The target was a SpoIIAA-like protein from Eubacteriales: MLKKSPSGSLCPYYYRGGELHPLHYGSYHDDMDKLSRVIDAEEVFILSTSSPGGRHVWIDLYENNFTDSMIIKLSQHIVNISPKVSKMALVGCSKKVFNKIIKQLYDMDCNLAGQIKLFDDPEISKDWLVGRTCSKGWER

The starting design was an 88-residue helical minibinder: MKELTEAEAAEVLMEIDEDDDEALEELLRRVTEEEKERFLRRYGDDPEARRKFRRALREYYRVLMEEFPDYAEAFREDLEEWERLYYQ

Computed backbone of the complex, before any changes:
Amino acid sequence: MLKKSPSGSLCPYYYRGGELHPLHYGSYHDDMDKLSRVIDAEEVFILSTSSPGGRHVWIDLYENNFTDSMIIKLSQHIVNISPKVSKMALVGCSKKVFNKIIKQLYDMDCNLAGQIKLFDDPEISKDWLVGRTCSKGWER
Amino acid sequence: MKELTEAEAAEVLMEIDEDDDEALEELLRRVTEEEKERFLRRYGDDPEARRKFRRALREYYRVLMEEFPDYAEAFREDLEEWERLYYQ
């Protein structure tokens, strides 16, 4: 049954024959409280569903004015969902925001940190998630 | 993992041998970026605390660069910025 997640993702979603789970966390600008509530709801959705072999997660972070507290919140979210995730691609955040996320994941002993990459191009990031391209930690 | 305030970090740092790289690195993992800045503002004029914290920062970033080689240049730039802002 096709469902829409709290962040607005169709479930299932297929990109070039590969299933991935988009997290639409972009376009919140300064409204970090609303983004936080969307993240909380999405986390419940992700943890409530079966994911044999783990999800390929794609995170849209475009058009946000991240505070340090929201970077910590997002990092904790990644830790919390990590048992359900095999690969993760981020798009739309700065290199500086991404580096802060990776450091937080390292500090929290999150084993997913080595499977997370930042991309400039959303299409390249989705290709990487579904196994069509092997790339480094961030792509321009 | 238990996060430390800048004052709690100072207490732990006093107990760590200056050449105990593992303990210095582990301390930095317990201190958020905000609390690292507060530490340097509050204790940056104490030569021992300042020196040990610099060594801890260097070891923390050395381990990050080893663990995440794809991001090593970015972490080196982060360390260079810390040193430019607080140690130059």

The site centred on a target helix bearing Phe98, Ile102, Lys103, Tyr106 and Asp107, followed by a loop and a strand. It offered nonpolar surface, charges of both signs and exposed backbone. All structures and binding effects described here were computed, not measured. Each design made one swap in the parent, the best binder up to that point.

## Design 1: Tyr60→Val

Tyr60→Val, in the binder's fourth helix, ranked far lower than the parent. Tyrosine had rested against target Tyr106 and Asp107 and hydrogen-bonded to the latter. Valine is short and lacks a hydroxyl, which probably explains why no reliable complex emerged.

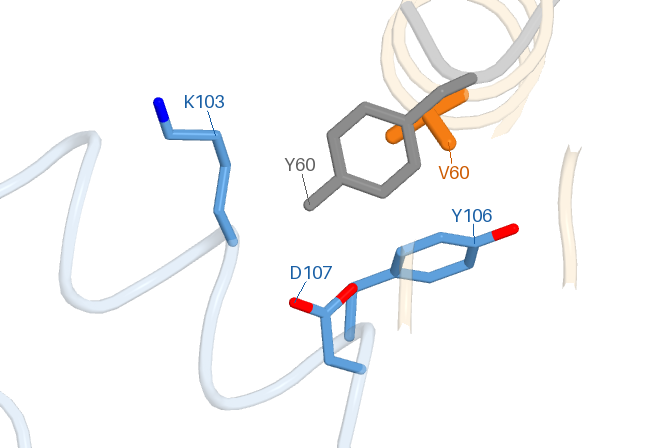
Tyr60→Val overlaid on the parent's pose, with the old side chain gray, the new one orange and target Lys103, Tyr106 and Asp107 blue. These views use one predicted model apiece and draw its polar contacts as dashes; some don't hold up in repeat predictions, and the text doesn't count them.

## Design 2: Arg29→Trp

In the second helix, Arg29→Trp was predicted to weaken binding greatly. Arginine had lain along target Tyr106 and Asp107, hydrogen-bonding to the Tyr106 backbone and forming a salt bridge with Asp109. The variant could not be placed with confidence, plausibly because a bulky, neutral indole cannot replace that charge pairing.

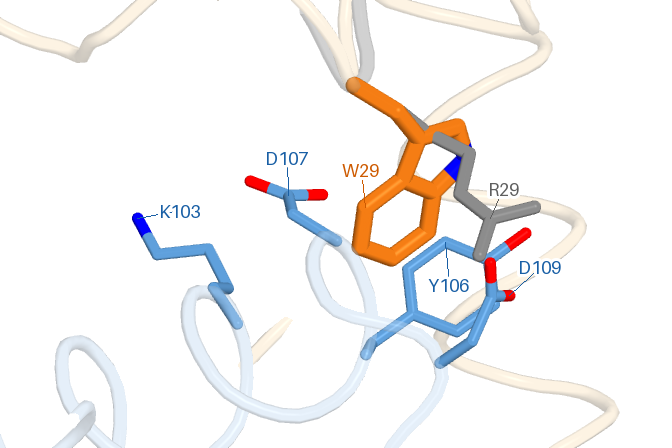
Arg29→Trp on the parent's pose, beside target Tyr106, Asp107 and Asp109.

## Design 3: Phe68→Tyr

Phe68→Tyr, in the loop after the fourth helix, ranked higher and became the parent. The ring kept its packing against target Ile102 and Ala113, lost that against Tyr106, and gained a hydrogen bond to the Leu112 backbone. The added hydroxyl apparently suited a spot where nonpolar side chains bordered accessible main chain.

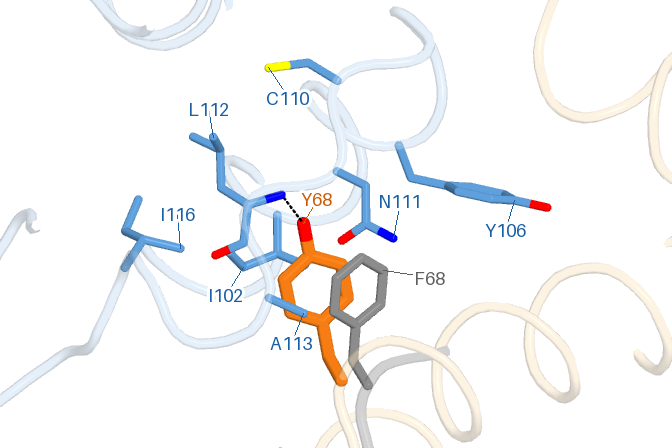
Phe68→Tyr among target Ile102, Tyr106, Leu112 and Ala113.

## Design 4: Val63→Arg

The fourth-helix swap Val63→Arg was predicted to strengthen binding and was carried forward. Valine had packed against target Tyr106, whereas arginine only grazed it, although binder Glu67 gained contact with target Asn111. The benefit may have been indirect, with the positive charge steadying Glu67 one turn away or complementing the target's acidic residues.

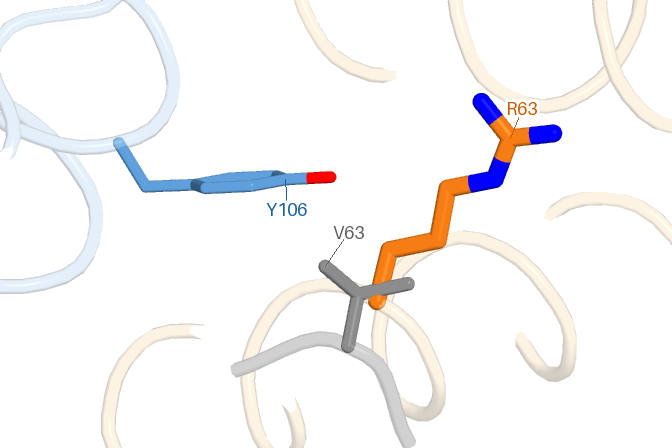
Val63→Arg next to target Tyr106.

## Design 5: Asp70→Glu

With Asp70→Glu, in the loop before the fifth helix, the design ranked far lower. Aspartate had only brushed target Trp138, yet adding one methylene left no dependable binding mode. So slight a contact did not explain the loss; the shorter side chain may have helped shape the binder's loop.

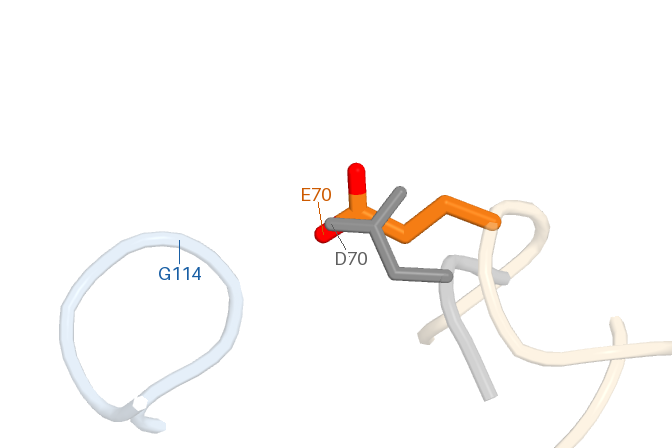
Asp70→Glu on the parent's pose, near target Gly114.

## Design 6: Glu67→Asp

Glu67→Asp, at the end of the fourth helix, left the ranking essentially unchanged and was not kept. Glutamate had reached target Tyr106 and Asn111, while the shorter aspartate met only Tyr106. The Asn111 contact therefore seemed to contribute little by itself.

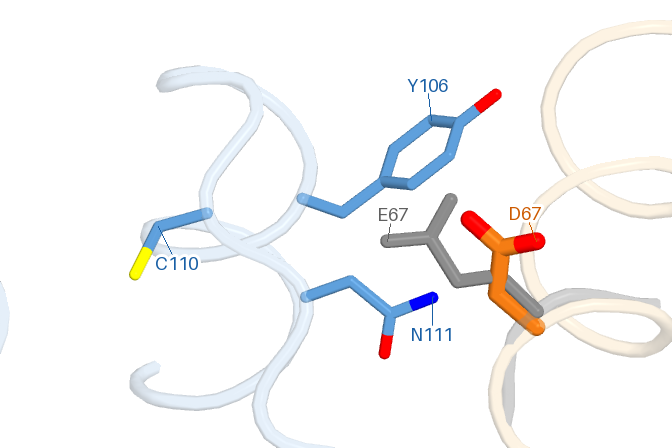
Glu67→Asp with target Tyr106, Cys110 and Asn111.

## Design 7: Ala74→Gln

Predicted binding weakened sharply with Ala74→Gln, in the fifth helix. Alanine had sat just within reach of target Asn99 and Trp138, and the glutamine variant found no convincing fit. The gap there may have been too narrow for a longer, polar side chain.

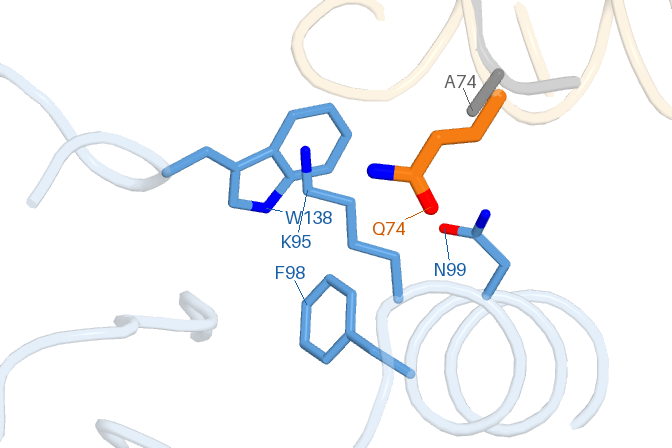
Ala74→Gln on the parent's pose, facing target Phe98, Asn99 and Trp138.

## Design 8: Leu64→Trp

Leu64→Trp, in the fourth helix, ranked far below the parent. Leucine had nestled against target Lys103 and Tyr106 in the middle of the site. With tryptophan the binder's placement became uncertain, suggesting that the large ring crowded the facing helices apart.

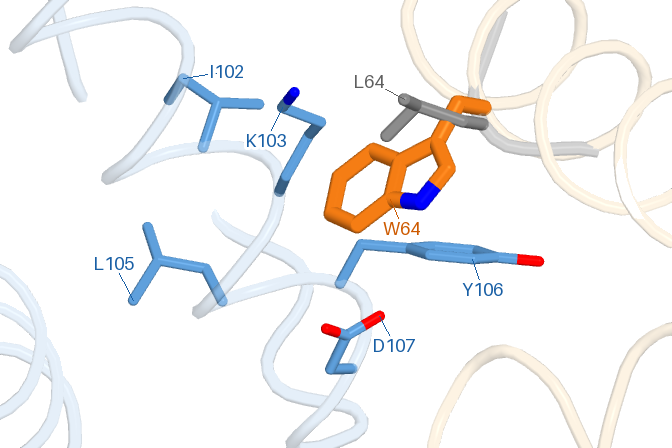
Leu64→Trp on the parent's pose, against target Ile102, Lys103 and Tyr106.

## Design 9: Leu64→Tyr

At the same position, Leu64→Tyr was predicted to weaken binding severely. No well-defined complex replaced leucine's fit against target Lys103 and Tyr106. Together, the two aromatic swaps suggested a space suited to a compact aliphatic group.

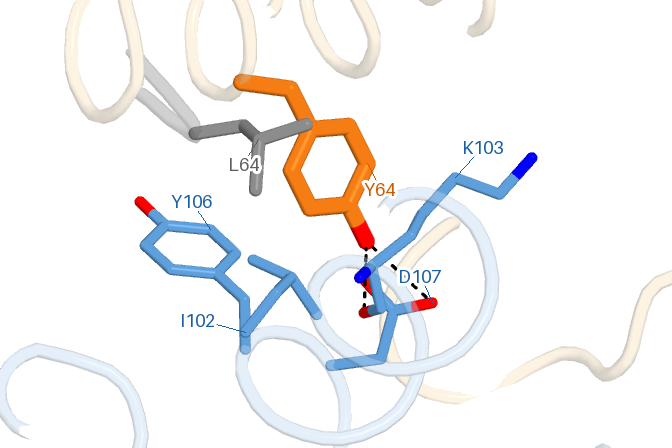
Leu64→Tyr beside target Ile102, Lys103 and Tyr106.

## Design 10: Tyr60→Asp

The design carrying Tyr60→Asp ranked much lower. Tyrosine's packing with target Tyr106 and Asp107, and its hydrogen bond to Asp107, gave way to an unresolved interface. The new carboxylate may have repelled Asp107, but neutral valine had also fared badly, pointing to loss of the phenolic ring as the shared cause.

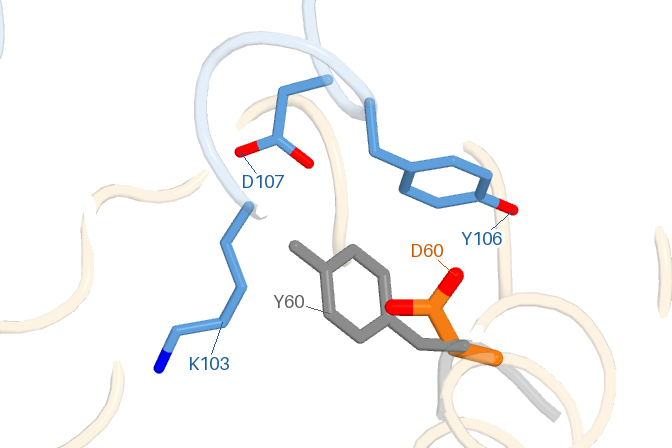
Tyr60→Asp on the parent's pose, with target Lys103, Tyr106 and Asp107.

## Design 11: Arg63→Glu

Arg63→Glu reversed a charge in the fourth helix and ranked far lower. Arginine had touched target Tyr106 only lightly, so lost packing hardly explained the absence of a credible complex. The order of arginine, then valine, then glutamate suggested an electrostatic preference, perhaps set by target Asp107 and Asp109 or the binder's own Glu67.

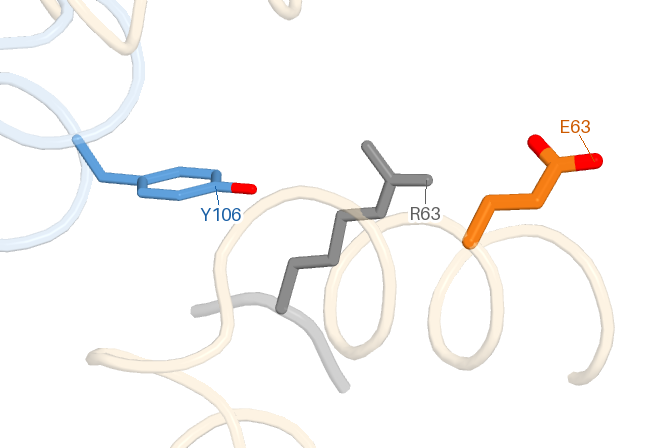
Arg63→Glu on the parent's pose, near target Tyr106.

## Design 12: Tyr71→Leu

A large predicted loss of binding followed Tyr71→Leu, in the loop before the fifth helix. Tyrosine had leaned on target Phe98 and Trp138 while hydrogen-bonding to the Ile116 backbone. Leucine offers neither an aromatic face nor a hydroxyl, a likely reason the variant had no trustworthy bound arrangement.

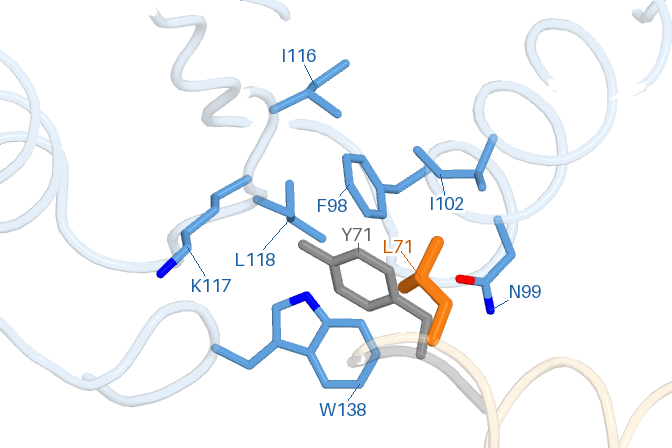
Tyr71→Leu on the parent's pose, among target Phe98, Ile116 and Trp138.

## Design 13: Glu3→Arg

Near the binder's N-terminus, Glu3→Arg ranked higher and was adopted into the parent. Glutamate had lacked a steady partner, whereas arginine hydrogen-bonded to target Gln104, and binder Met1 regained its starting contact with target Asp107. The long hydrogen-bond donor probably helped tether this end of the chain.

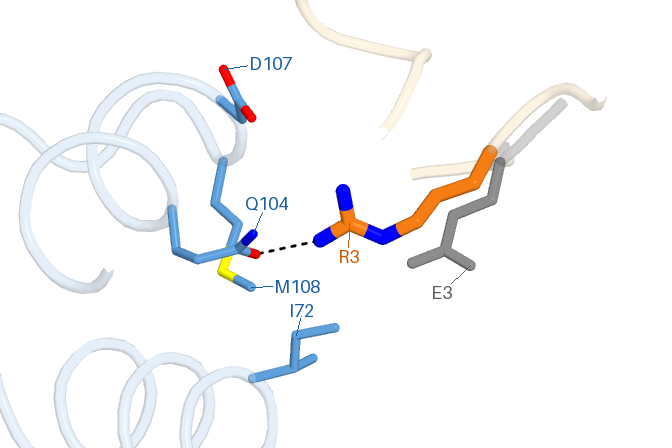
Glu3→Arg with target Gln104, Asp107 and Met108.

## Design 14: Met14→Arg

Met14→Arg, in the first helix, ranked about level with the parent, which was retained. Neither side chain made lasting contact with the target, consistent with a position outside the interface.

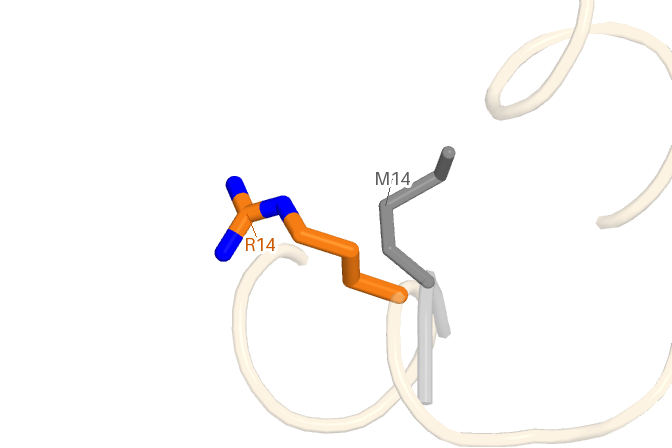
Met14→Arg, with no target residue close enough to draw.

## Design 15: Asp70→Glu

The loop swap Asp70→Glu, now made in the parent carrying Arg3, ranked far lower. Aspartate had no steady target contact here, yet glutamate again left the complex poorly defined. Contacts offered no explanation, and the repeat supported a role within the binder itself.

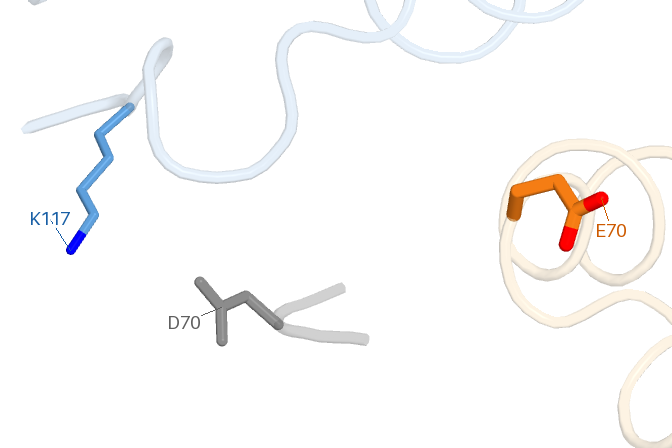
Asp70→Glu on the parent's pose, near target Lys117.

## Design 16: Leu85→Glu

Predicted binding scarcely changed with Leu85→Glu, late in the fifth helix, and the swap was set aside. Neither residue engaged the target, which presumably allowed a charge to replace a hydrophobic group.

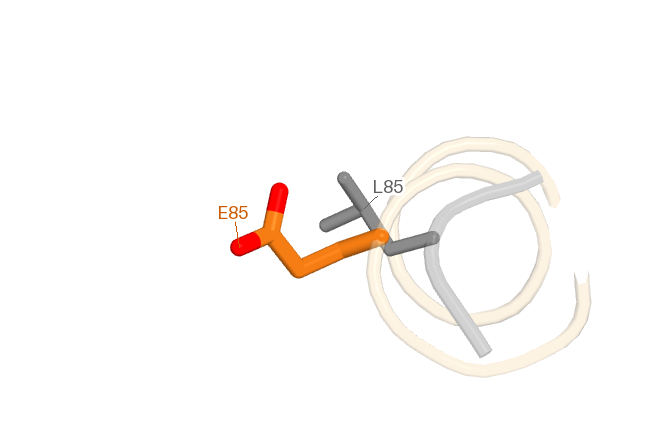
Leu85→Glu, with no target residue near enough to show.

## Design 17: Asp78→Pro

Asp78→Pro, within the fifth helix, ranked much lower. Aspartate had formed a salt bridge with target Lys103, and the variant could not be positioned reliably. Proline removed the charge and may also have distorted the helix.

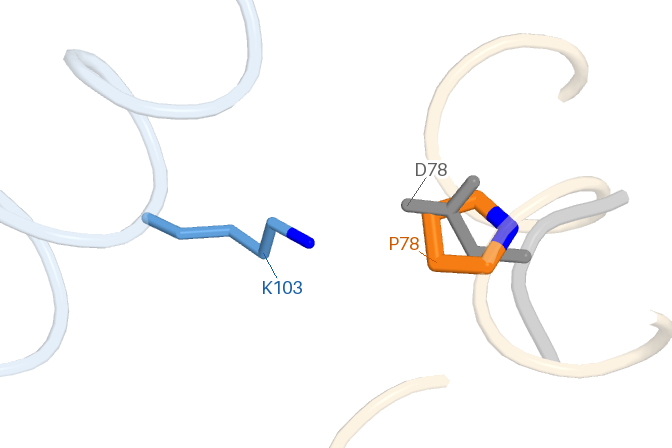
Asp78→Pro on the parent's pose, opposite target Lys103.

## Design 18: Asp78→Trp

Asp78→Trp was predicted to weaken binding greatly. The salt bridge to target Lys103 was again forfeited, and no clear binding mode remained. Since tryptophan fits a helix far more readily than proline, the missing carboxylate was the simplest explanation for both results.

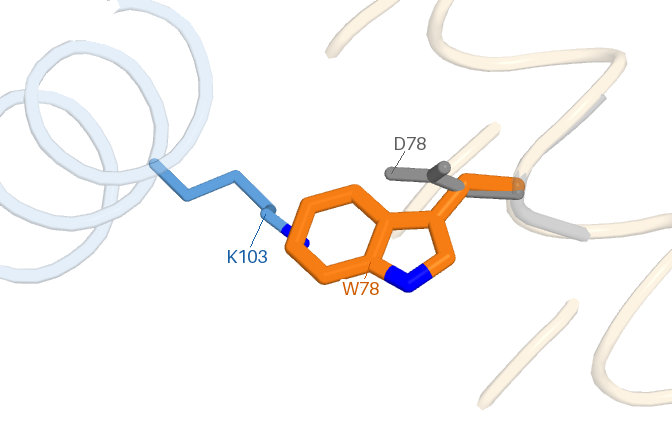
Asp78→Trp on the parent's pose, beside target Lys103.

## What the predictions favored

Design 13, combining Phe68→Tyr, Val63→Arg and Glu3→Arg, was the best overall. It ranked far higher than the start, and its interface was predicted with confidence.

Its sequence was: MKRLTEAEAAEVLMEIDEDDDEALEELLRRVTEEEKERFLRRYGDDPEARRKFRRALREYYRRLMEEYPDYAEAFREDLEEWERLYYQ

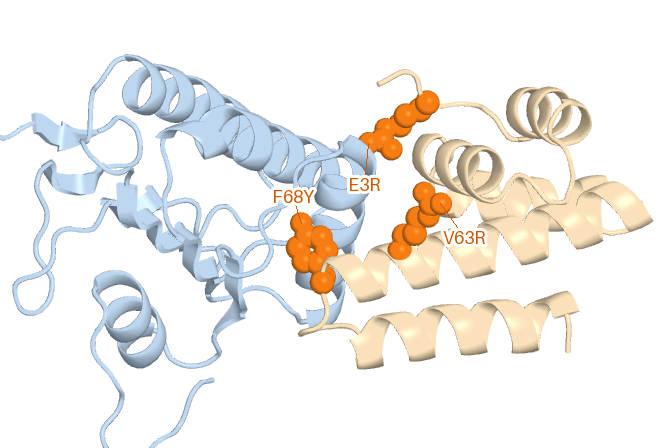
The final complex, with the target pale blue, the binder pale orange and the side chains from Glu3→Arg, Val63→Arg and Phe68→Tyr as orange spheres.

The predictions favored close packing along the target helix, with binder Tyr60 and a compact Leu64 against target Tyr106, and binder Phe75, never varied, against target Ile102. They also favored loop tyrosines that combined packing with hydrogen bonds to the target's backbone: binder Tyr68 reached Cys110 and Leu112 in the final complex, and binder Tyr71 reached Ile116.

Around this core, the preferred side chains were complementary in charge or hydrogen bonding. Binder Arg29 paired with target Asp109, binder Asp78 and the untested Glu33 with target Lys103, and binder Arg3 with target Gln104. Arginine was also the best residue tried at binder position 63, while positions 14 and 85 tolerated the swaps made there.

The binder changes to avoid, on these predictions, were aromatic bulk at 64, a longer side chain at 70 or 74, negative charge at 63, loss of the tyrosines at 60 and 71, and removal of the salt bridges at 29 and 78.